The starting design is a 125-residue nanobody that finds no settled position on its target in the model. That target is a putative endonuclease from Thermodesulfobacteriota, possibly one domain of it.

Target sequence: MKNWQVYLLKCSDNSLYCGVTKDLDNRLSNHNNGTASKYTRSRLPVNIVAVKNDLTKKEAFKLEYQIKKLPAEKKISALKRGNPERGNPKK

Starting nanobody: EVQLVESGGGVVQPGGSLRLSCAASGFTLSDSIGYWYRQAAGIERELIAAINRNGYTMYVDSVKGRFTISRDNSENTMYLQMNSLRAEDTGLYYCARFEPKSRESFFVLGEGFSWGQGTLVTVSS

The two are predicted to dock like this:
């Protein structure tokens, strides 16, 4: 089922947080209420800067893992492409 | 055609109040996350407030307690009530929207947005 999303948030310190969800509005509300993550709770407010829709759970978690390892300036373009590095998870 | 039109800006003394409006057309505003941005001269546009589709609100620290974002779904209009205005609040104010569950497989803030001309707020004594 392709109802998962990967998203990037701009935090108050201009850093980018990457997360996954099936319900972006609820997840964003939880971030801004301080109940989603210690990282974002200390950097409120946060707001969405990019979203990739229509992912399976496996695709979303894999993409999130890959994006978290990238420098900030590469995260949005990597999310747009939606590709794991070299197109293949660890063989 | 998606449009957002800001209005309500003006000249006000420090400590004064203004209410900005953002009239939306071509989409249903309550299906989107709504945003207010401002841009002071020589500075990049900064996010100041947001309202999600569930009605939850967010503010940057510099405006918390002074500004209130709200939405009137029957008028398809978003508002920014600005109280206790300061000189540092001077700038162009823009509204924007973001629809997280659009039919698009990918989108970024700003790519699918209409940014109007903005409405100018000047706080001077």
């Amino acid at each position: 089922m392709k109802n998962w999303q990967v998203y990037l948030l701009k935090c108050s310190d201009n850093s980018l947080y990457c997360g996954v969800t099936k319900d972006l509005d609820n997840r964003l509300s939880n971030h801004n209420n301080g109940t989603a993550s210690k990282y974002t709770r200390s950097r409120l407010p946060v707001n969405i800067v990019a979203v990739k829709n229509d992912l399976t759970k496996k695709e979303a978690f894999k993409l999130e893992y890959q994006i978290k390892k990238l420098p900030a300036e590469k995260k949005i373009s990597a999310l747009k492409r939606g590709n794991p590095e070299r197109g293949n998870p660890k063989k | 055609e998606v449009q957002l039109v800001e209005s309500g800006g003006g000249v006000v003394q420090p400590g004064g109040s203004l209410r900005l409006s953002c009239a939306a057309s071509g989409f249903t505003l309550s299906d989107s996350i709504g945003y207010w941005y401002r841009q002071a001269a020589g500075i990049e546009r900064e996010l100041i407030a947001a309202i999600n589709r569930n009605g939850y609100t967010m503010y940057v620290d510099s405006v918390k307690g002074r500004f209130t974002i709200s939405r009137d779904n029957s008028e398809n209009t978003m508002y920014l009530q600005m109280n206790s205005l300061r000189a540092e609040d001077t700038g162009l104010y823009y509204c924007a929207r973001f629809e997280p569950k659009s039919r698009e497989s990918f989108f970024v803030l700003g790519e699918g947005f209409s940014w109007g001309q903005g409405t100018l707020v000047t706080v001077s004594s």

All structures and binding outcomes here are computational estimates, and none has been measured. Numbering is sequential along each chain, with no antibody scheme. Target residues are always marked as such, and all others are the nanobody's, whose binding loops are CDR1, CDR2 and CDR3. Each variant is compared with the parent sequence, the best design so far.

## Variant 1

Problem: CDR3 takes lysine in place of Ser105, which has no reliable contacts in the unsettled starting model. What does a longer, positive side chain do?

Solution: Predicted binding is stronger, and the swap is kept. Lys105 rests against target Lys52 and makes a backbone-to-backbone hydrogen bond with target Asn53. Its long hydrocarbon stem may supply packing that serine cannot, despite the like charges.

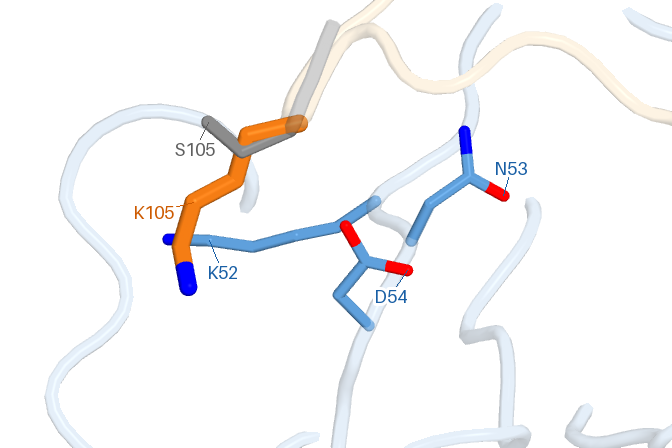
Lysine in place of Ser105, with the old side chain gray, the new one orange, and target Lys52, Asn53 and Asp54 blue. These views use one predicted model apiece and draw its polar contacts as dashes; a bond that most other predictions lack is treated as absent in the text.

## Variant 2

Problem: This variant has arginine in place of Tyr56 in CDR2, with tyrosine in place of Arg103 and histidine in place of Phe106 in CDR3. Tyr56 has no steady partner, Arg103 grazes target Asp54, and Phe106 lies against target Lys52, Leu79 and Lys80. How does it fare?

Solution: Predicted affinity is about level, so the parent sequence stays. The nanobody shifts, His106 hydrogen-bonds to target Asn53 and Asp54, and the other new residues touch little. Packing gained elsewhere may offset lost contacts, including two backbone bonds to target Asn53.

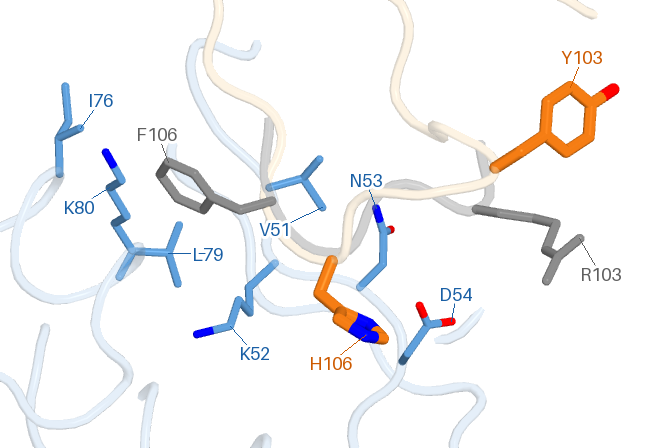
Histidine in place of Phe106 and tyrosine in place of Arg103, with target Lys52, Asn53, Asp54, Leu79 and Lys80.

## Variant 3

Problem: CDR2 takes arginine in place of Asn54 and serine in place of Tyr56. Neither old residue touches the target consistently. Does replacing them matter?

Solution: The calculation strongly disfavors the pair, and the nanobody loses its defined position. The old contacts do not explain this.

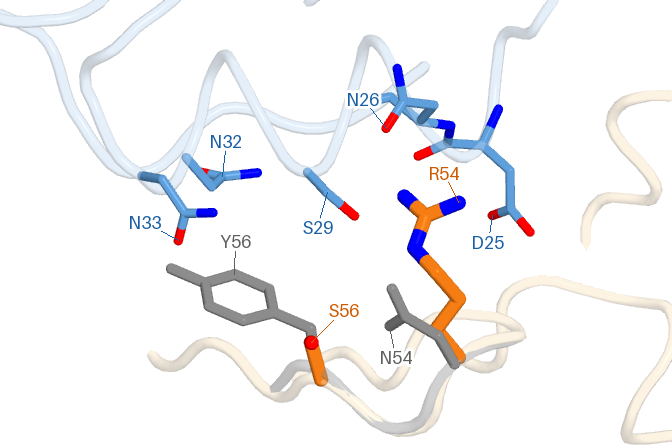
Arginine in place of Asn54 and serine in place of Tyr56, overlaid on the parent's pose near target Ser29, Asn32 and Asn33.

## Variant 4

Problem: Tyr35 in CDR1 brushes target Asn47 and Ile48, while Arg103 brushes target Asp54. What follows from aspartate in place of Tyr35 and asparagine in place of Arg103?

Solution: Computed binding goes down sharply, leaving no reliable placement. Losing a ring beside the target's strand or a positive charge near its aspartate could be responsible.

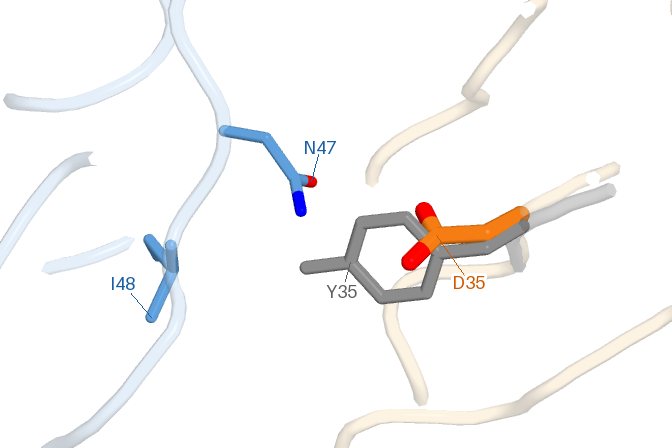
Aspartate in place of Tyr35, with target Asn47 and Ile48.

## Variant 5

Problem: Leucine in place of the lightly engaged Tyr35 joins tyrosine in place of Phe98, leucine in place of Glu104 and tryptophan in place of Lys105. In CDR3, Phe98 meets target Leu24, Ile48 and Val51, and residues 104 and 105 bond through their backbones to target Asn53. What happens?

Solution: Predicted binding is much weaker, with no dependable arrangement. Several contacts are put at risk together, so no single swap can be blamed.

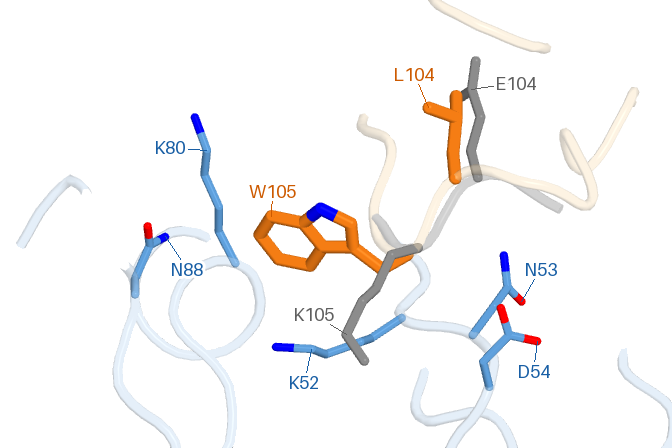
Tryptophan in place of Lys105 and leucine in place of Glu104, with target Lys52, Asn53 and Asp54.

## Variant 6

Problem: Consider valine in place of Tyr35, histidine in place of Asn54 and glutamate in place of Tyr56. Only Tyr35 has even a light steady contact. Is there room for change?

Solution: Predicted affinity is far lower, and the model cannot place the nanobody with confidence. These positions may matter more than their sparse contacts suggest.

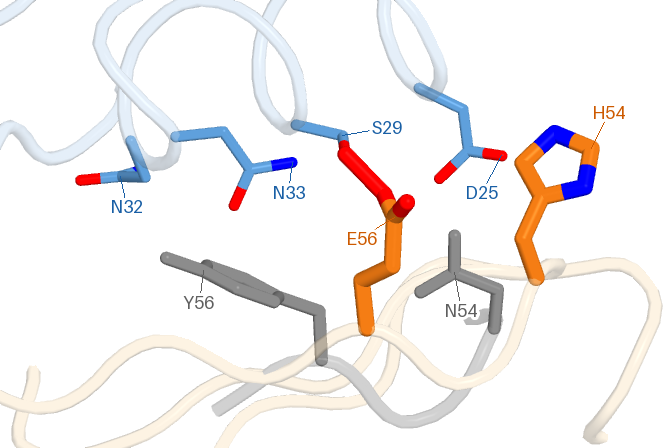
Glutamate in place of Tyr56 and histidine in place of Asn54, with target Asp25, Ser29, Asn32 and Asn33.

## Variant 7

Problem: CDR2 takes leucine in place of Asn52, which hydrogen-bonds to target Ser29. CDR3 takes aspartate in place of the unengaged Glu99, tyrosine in place of Phe107 and isoleucine in place of Val108. Phe107 pairs backbones with target Val51, and Val108 meets target Ile76. Which way does the prediction move?

Solution: Computed binding goes up, and all four swaps carry forward. Leu52 packs against target Ser29, Tyr107 adds packing to its bond with target Val51, and Ile108 still meets target Ile76. Asp99 remains unengaged. Closer packing is a plausible cause, though the credit cannot be divided.

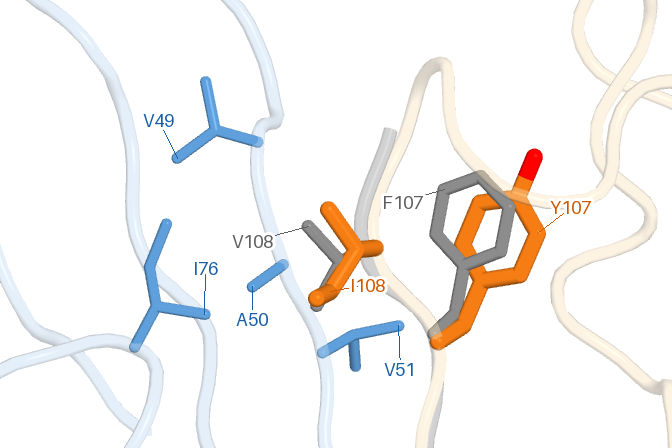
Tyrosine in place of Phe107 and isoleucine in place of Val108, with target Val49, Ala50, Val51 and Ile76.

## Variant 8

Problem: Tryptophan in place of Tyr35 comes with leucine in place of each of Tyr59, Lys105 and Tyr107. In order, the old residues graze target Ile48 and Pro45 and pair backbones with target Asn53 and Val51. Does a greasier surface suit?

Solution: The variant is heavily disfavored by the calculation and has no clear docking position. Leucine can make the same backbone bonds, so side-chain fit probably matters somewhere in this set.

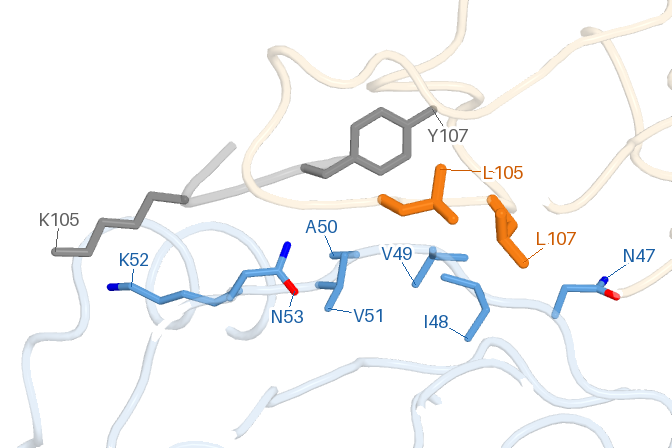
Leucine in place of Tyr107 and Lys105, overlaid on the parent's pose beside target Val51, Lys52 and Asn53.

## Variant 9

Problem: Tyr56 now skims target Asn32 and Asn33, while Phe113 in CDR3 has no steady partner. What comes of valine in place of Tyr56 and leucine in place of Phe113?

Solution: Predicted binding is weaker. Neither new residue holds a target contact, and the small loss at position 56 does not establish which swap is responsible.

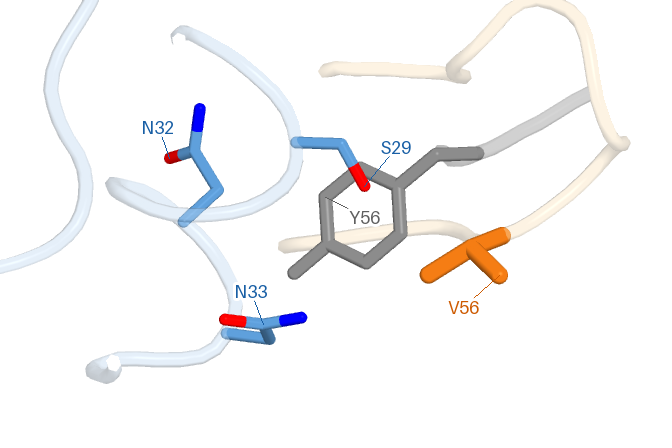
Valine in place of Tyr56, with target Ser29, Asn32 and Asn33.

## Variant 10

Problem: Leucine in place of Phe113 returns, alongside arginine in place of Gly112. Neither old residue engages the target. Can the pair make a difference?

Solution: The calculation favors it, and both swaps join the parent sequence. Neither makes steady contact, but Tyr35, Asn54 and Lys105 gain hydrogen bonds to target Asn47, Ser29 and Asp54, respectively, while Phe106 leaves target Lys52. The effect may be indirect, through the shape of CDR3.

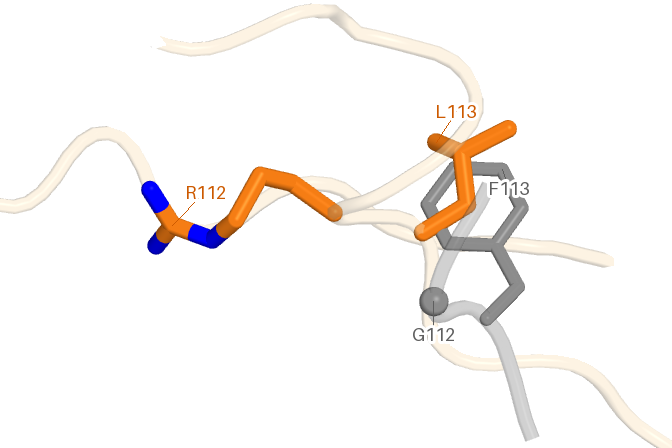
Arginine in place of Gly112 and leucine in place of Phe113, with the old nanobody overlaid on the new pose and no target residue close enough to draw.

## Variant 11

Problem: This variant has aspartate in place of Tyr35, isoleucine in place of Ser102, tryptophan in place of Tyr107 and valine in place of Ile108. In order, the old residues bond to target Asn47, graze target Asn53, pair with target Val51 and lean on target Ile76. What is the net effect?

Solution: Predicted affinity is lower. Trp107 adds packing with target Ile48 and Ile102 makes a backbone bond to target Asn53, but Asp35 and Val108 keep only glancing contacts. The losses seem to outweigh the gains.

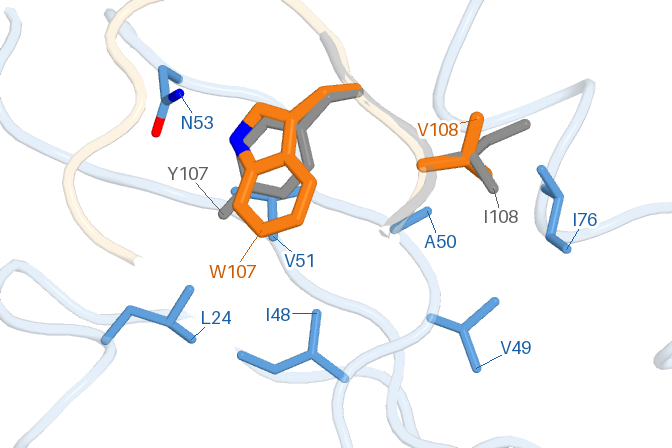
Tryptophan in place of Tyr107 and valine in place of Ile108, with target Ile48, Val51 and Ile76.

## Variant 12

Problem: Tyr56 now lies against target Ser29, Asn32 and Asn33, hydrogen-bonding to the backbones of the last two. What does valine in place of Tyr56 do alone?

Solution: Computed binding is essentially unchanged, and the parent sequence stays. Val56 only brushes target Ser29 and Asn33, so tyrosine's bonds apparently add little net benefit, perhaps because they replace bonds to water.

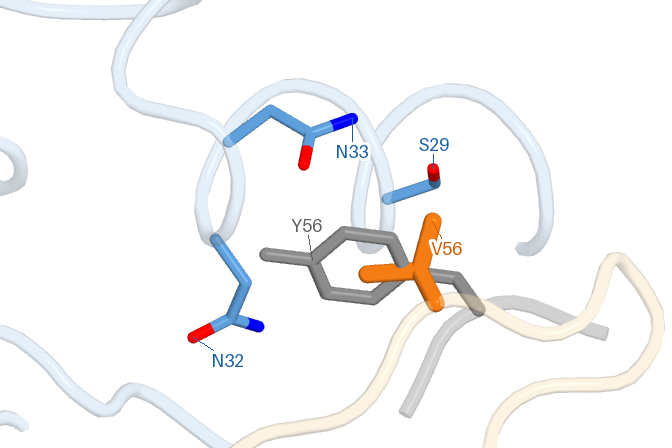
Valine in place of Tyr56, beside target Ser29, Asn32 and Asn33.

## Variant 13

Problem: Phenylalanine in place of both Tyr35 and Tyr56 accompanies tryptophan in place of Tyr59 and histidine in place of Tyr107. The first two tyrosines hydrogen-bond to the target, Tyr59 grazes target Pro45, and Tyr107 rests on target Val51. Are the rings interchangeable?

Solution: Predicted binding is far weaker. Both phenylalanines pack but lack the hydrogen-bonding hydroxyl, Trp59 touches lightly, and His107 keeps only its backbone bond. Asn54 and Lys105 also lose hydrogen bonds, despite new packing elsewhere. Since variant 12 sheds the Tyr56 bonds harmlessly, the other losses are likelier causes.

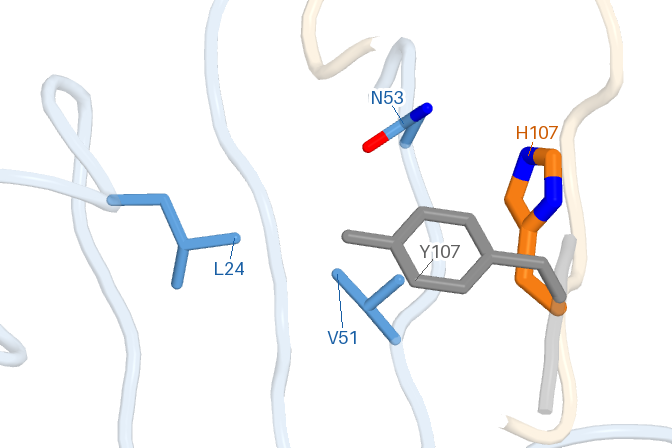
Histidine in place of Tyr107, with target Leu24, Val51 and Asn53.

## Variant 14

Problem: Lysine in place of each of Leu52, Arg53 and Phe106 joins methionine in place of Tyr107, the partner of target Val51. Leu52 meets target Leu28 and Ser29, Arg53 forms a salt bridge with target Asp25, and Phe106 covers target Ala50, Leu79 and Lys80. How does the model respond?

Solution: Computed binding goes down steeply, and no trustworthy pose remains. Putting charges at two largely nonpolar contacts is a likely cost.

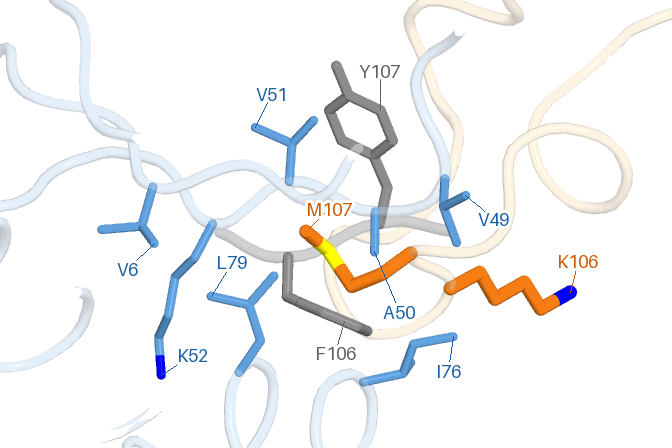
Methionine in place of Tyr107 and lysine in place of Phe106, overlaid on the parent's pose near target Ala50, Val51 and Leu79.

## Variant 15

Problem: Valine in place of Tyr56, which bonds to target Asn32 and Asn33, now comes with methionine in place of Gly34, a CDR1 residue without steady target contact. What results?

Solution: Predicted affinity is higher, and both swaps are kept. Val56 packs against target Asn33 and Pro100 against target Asp25. Comparison with variant 12 points to Met34, at least alongside valine. Having no steady target contact itself, it may brace the loops.

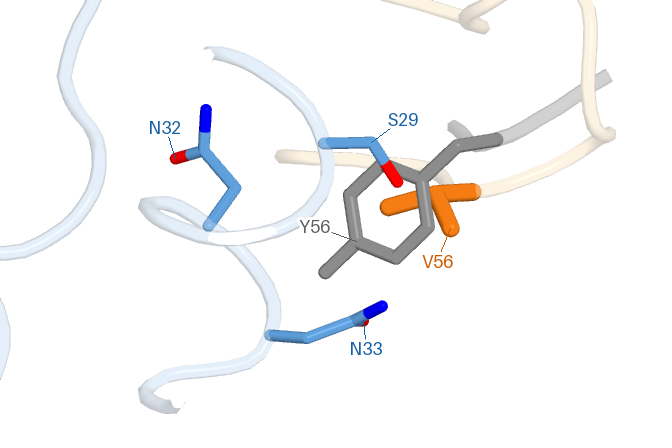
Valine in place of Tyr56, near target Ser29, Asn32 and Asn33.

## Variant 16

Problem: Serine in place of Asn54 joins lysine in place of Thr57 in CDR2 and glutamate in place of Gly110 in CDR3. Only Asn54 has a steady contact, a hydrogen bond to target Ser29. What changes?

Solution: Predicted binding is stronger, and all three carry forward. Ser54 keeps that bond and the other two remain unengaged, so the contacts leave the gain unexplained.

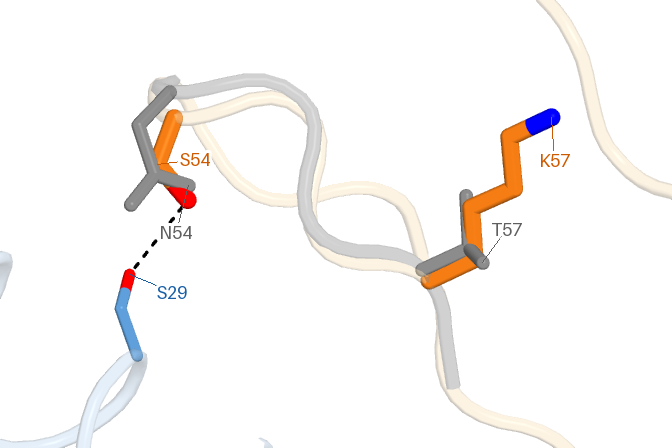
Serine in place of Asn54 and lysine in place of Thr57, with target Ser29.

## Variant 17

Problem: CDR3 takes serine in place of Lys105, valine in place of Phe106 and phenylalanine in place of Tyr107. The old trio contacts target Ala50 through Asp54, plus target Leu79 and Lys80. How do smaller side chains fare?

Solution: The calculation disfavors them. Backbone pairing survives and Phe107 still packs, but Ser105 loses lysine's additional contacts, and Val106 trades target Ala50 and Leu79 for target Lys52. Val56 and Pro100 lose their packing too. Shorter reach at 105 and 106 probably contributes.

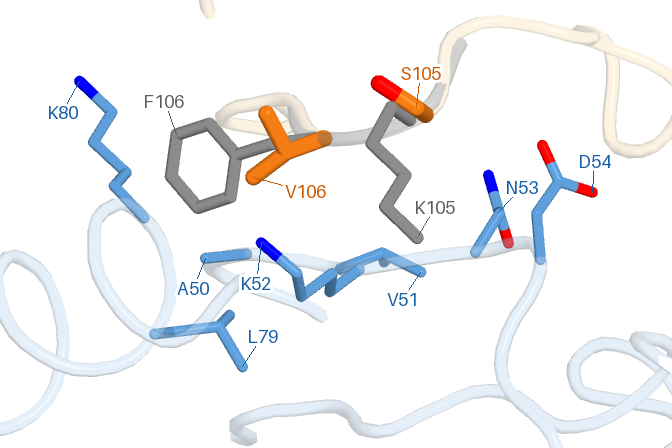
Valine in place of Phe106 and serine in place of Lys105, with target Ala50 through Asp54, Leu79 and Lys80.

## Variant 18

Problem: Glu104 bonds through its backbone to target Asn53. What does aspartate in place of Glu104 do?

Solution: Predicted affinity holds about steady, and the swap is not kept. The bond and the charge both persist, so the shorter side chain probably matters little.

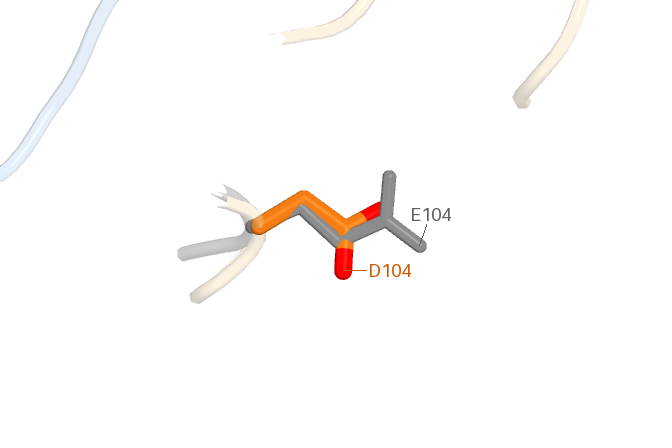
Aspartate in place of Glu104, with no target residue close enough to draw.

## Variant 19

Problem: Ile33 in CDR1 lightly touches target Asp25 and Leu28. What happens with glutamate in place of Ile33?

Solution: Predicted binding is much weaker. Glu33 sits close to the similarly negative target Asp25, making repulsion the likely reason.

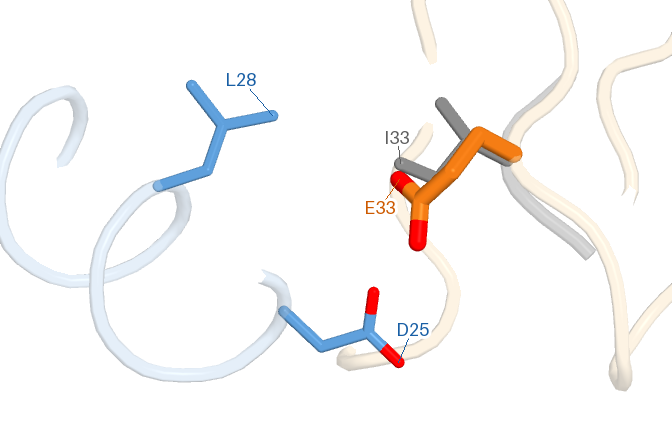
Glutamate in place of Ile33, with target Asp25 and Leu28.

## What the predictions favor

The best design is variant 16, which accumulates the swaps of variants 1, 7, 10, 15 and 16. Its interface is modelled confidently, and its predicted binding is far stronger than the starting design's.

Final sequence: EVQLVESGGGVVQPGGSLRLSCAASGFTLSDSIMYWYRQAAGIERELIAAILRSGVKMYVDSVKGRFTISRDNSENTMYLQMNSLRAEDTGLYYCARFDPKSREKFYILEERLSWGQGTLVTVSS

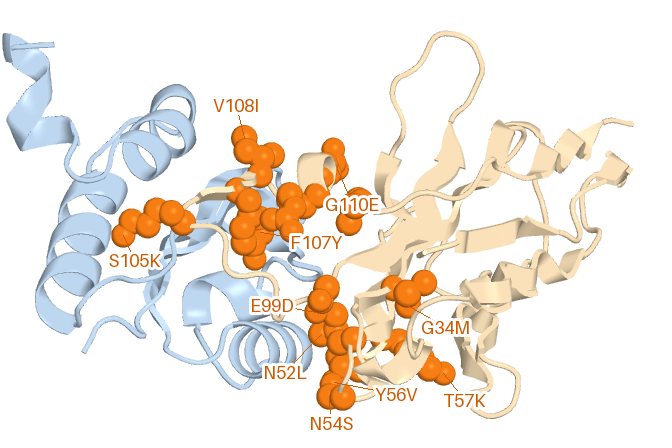
The final complex, with the target pale blue, the nanobody pale orange and side chains that differ from the start as orange spheres.

The predictions favor a CDR3 that runs along the target's strand, with Lys105, Tyr107 and Leu109 pairing backbones with target Asn53, Val51 and Val49. The favored side chains there are a long lysine at 105, a ring at 106 against target Ala50, Leu79 and Lys80, tyrosine at 107, and aliphatic residues at 108 and 109 against target Ile76 and Ile48. Nearby, Arg103 forms a salt bridge with target Asp54, and Tyr35 offers both packing and a hydrogen bond to target Asn47, which framework Leu47 also meets.

Along the target's helix, the favored design sets nonpolar Leu52 against target Leu28, positive Arg53 against target Asp25, and a small hydrogen-bonding residue at 54 beside target Ser29. Val56 and Met58 cover target Asn33 and Asn32. Positions without direct contact, such as 34, can also help.

The predictions argue against a negative charge near target Asp25. Less certainly, because those swaps come in groups, they also disfavor replacing Tyr35 or Lys105, shrinking residue 106 to valine, and putting charges at the nonpolar contacts of 52 and 106.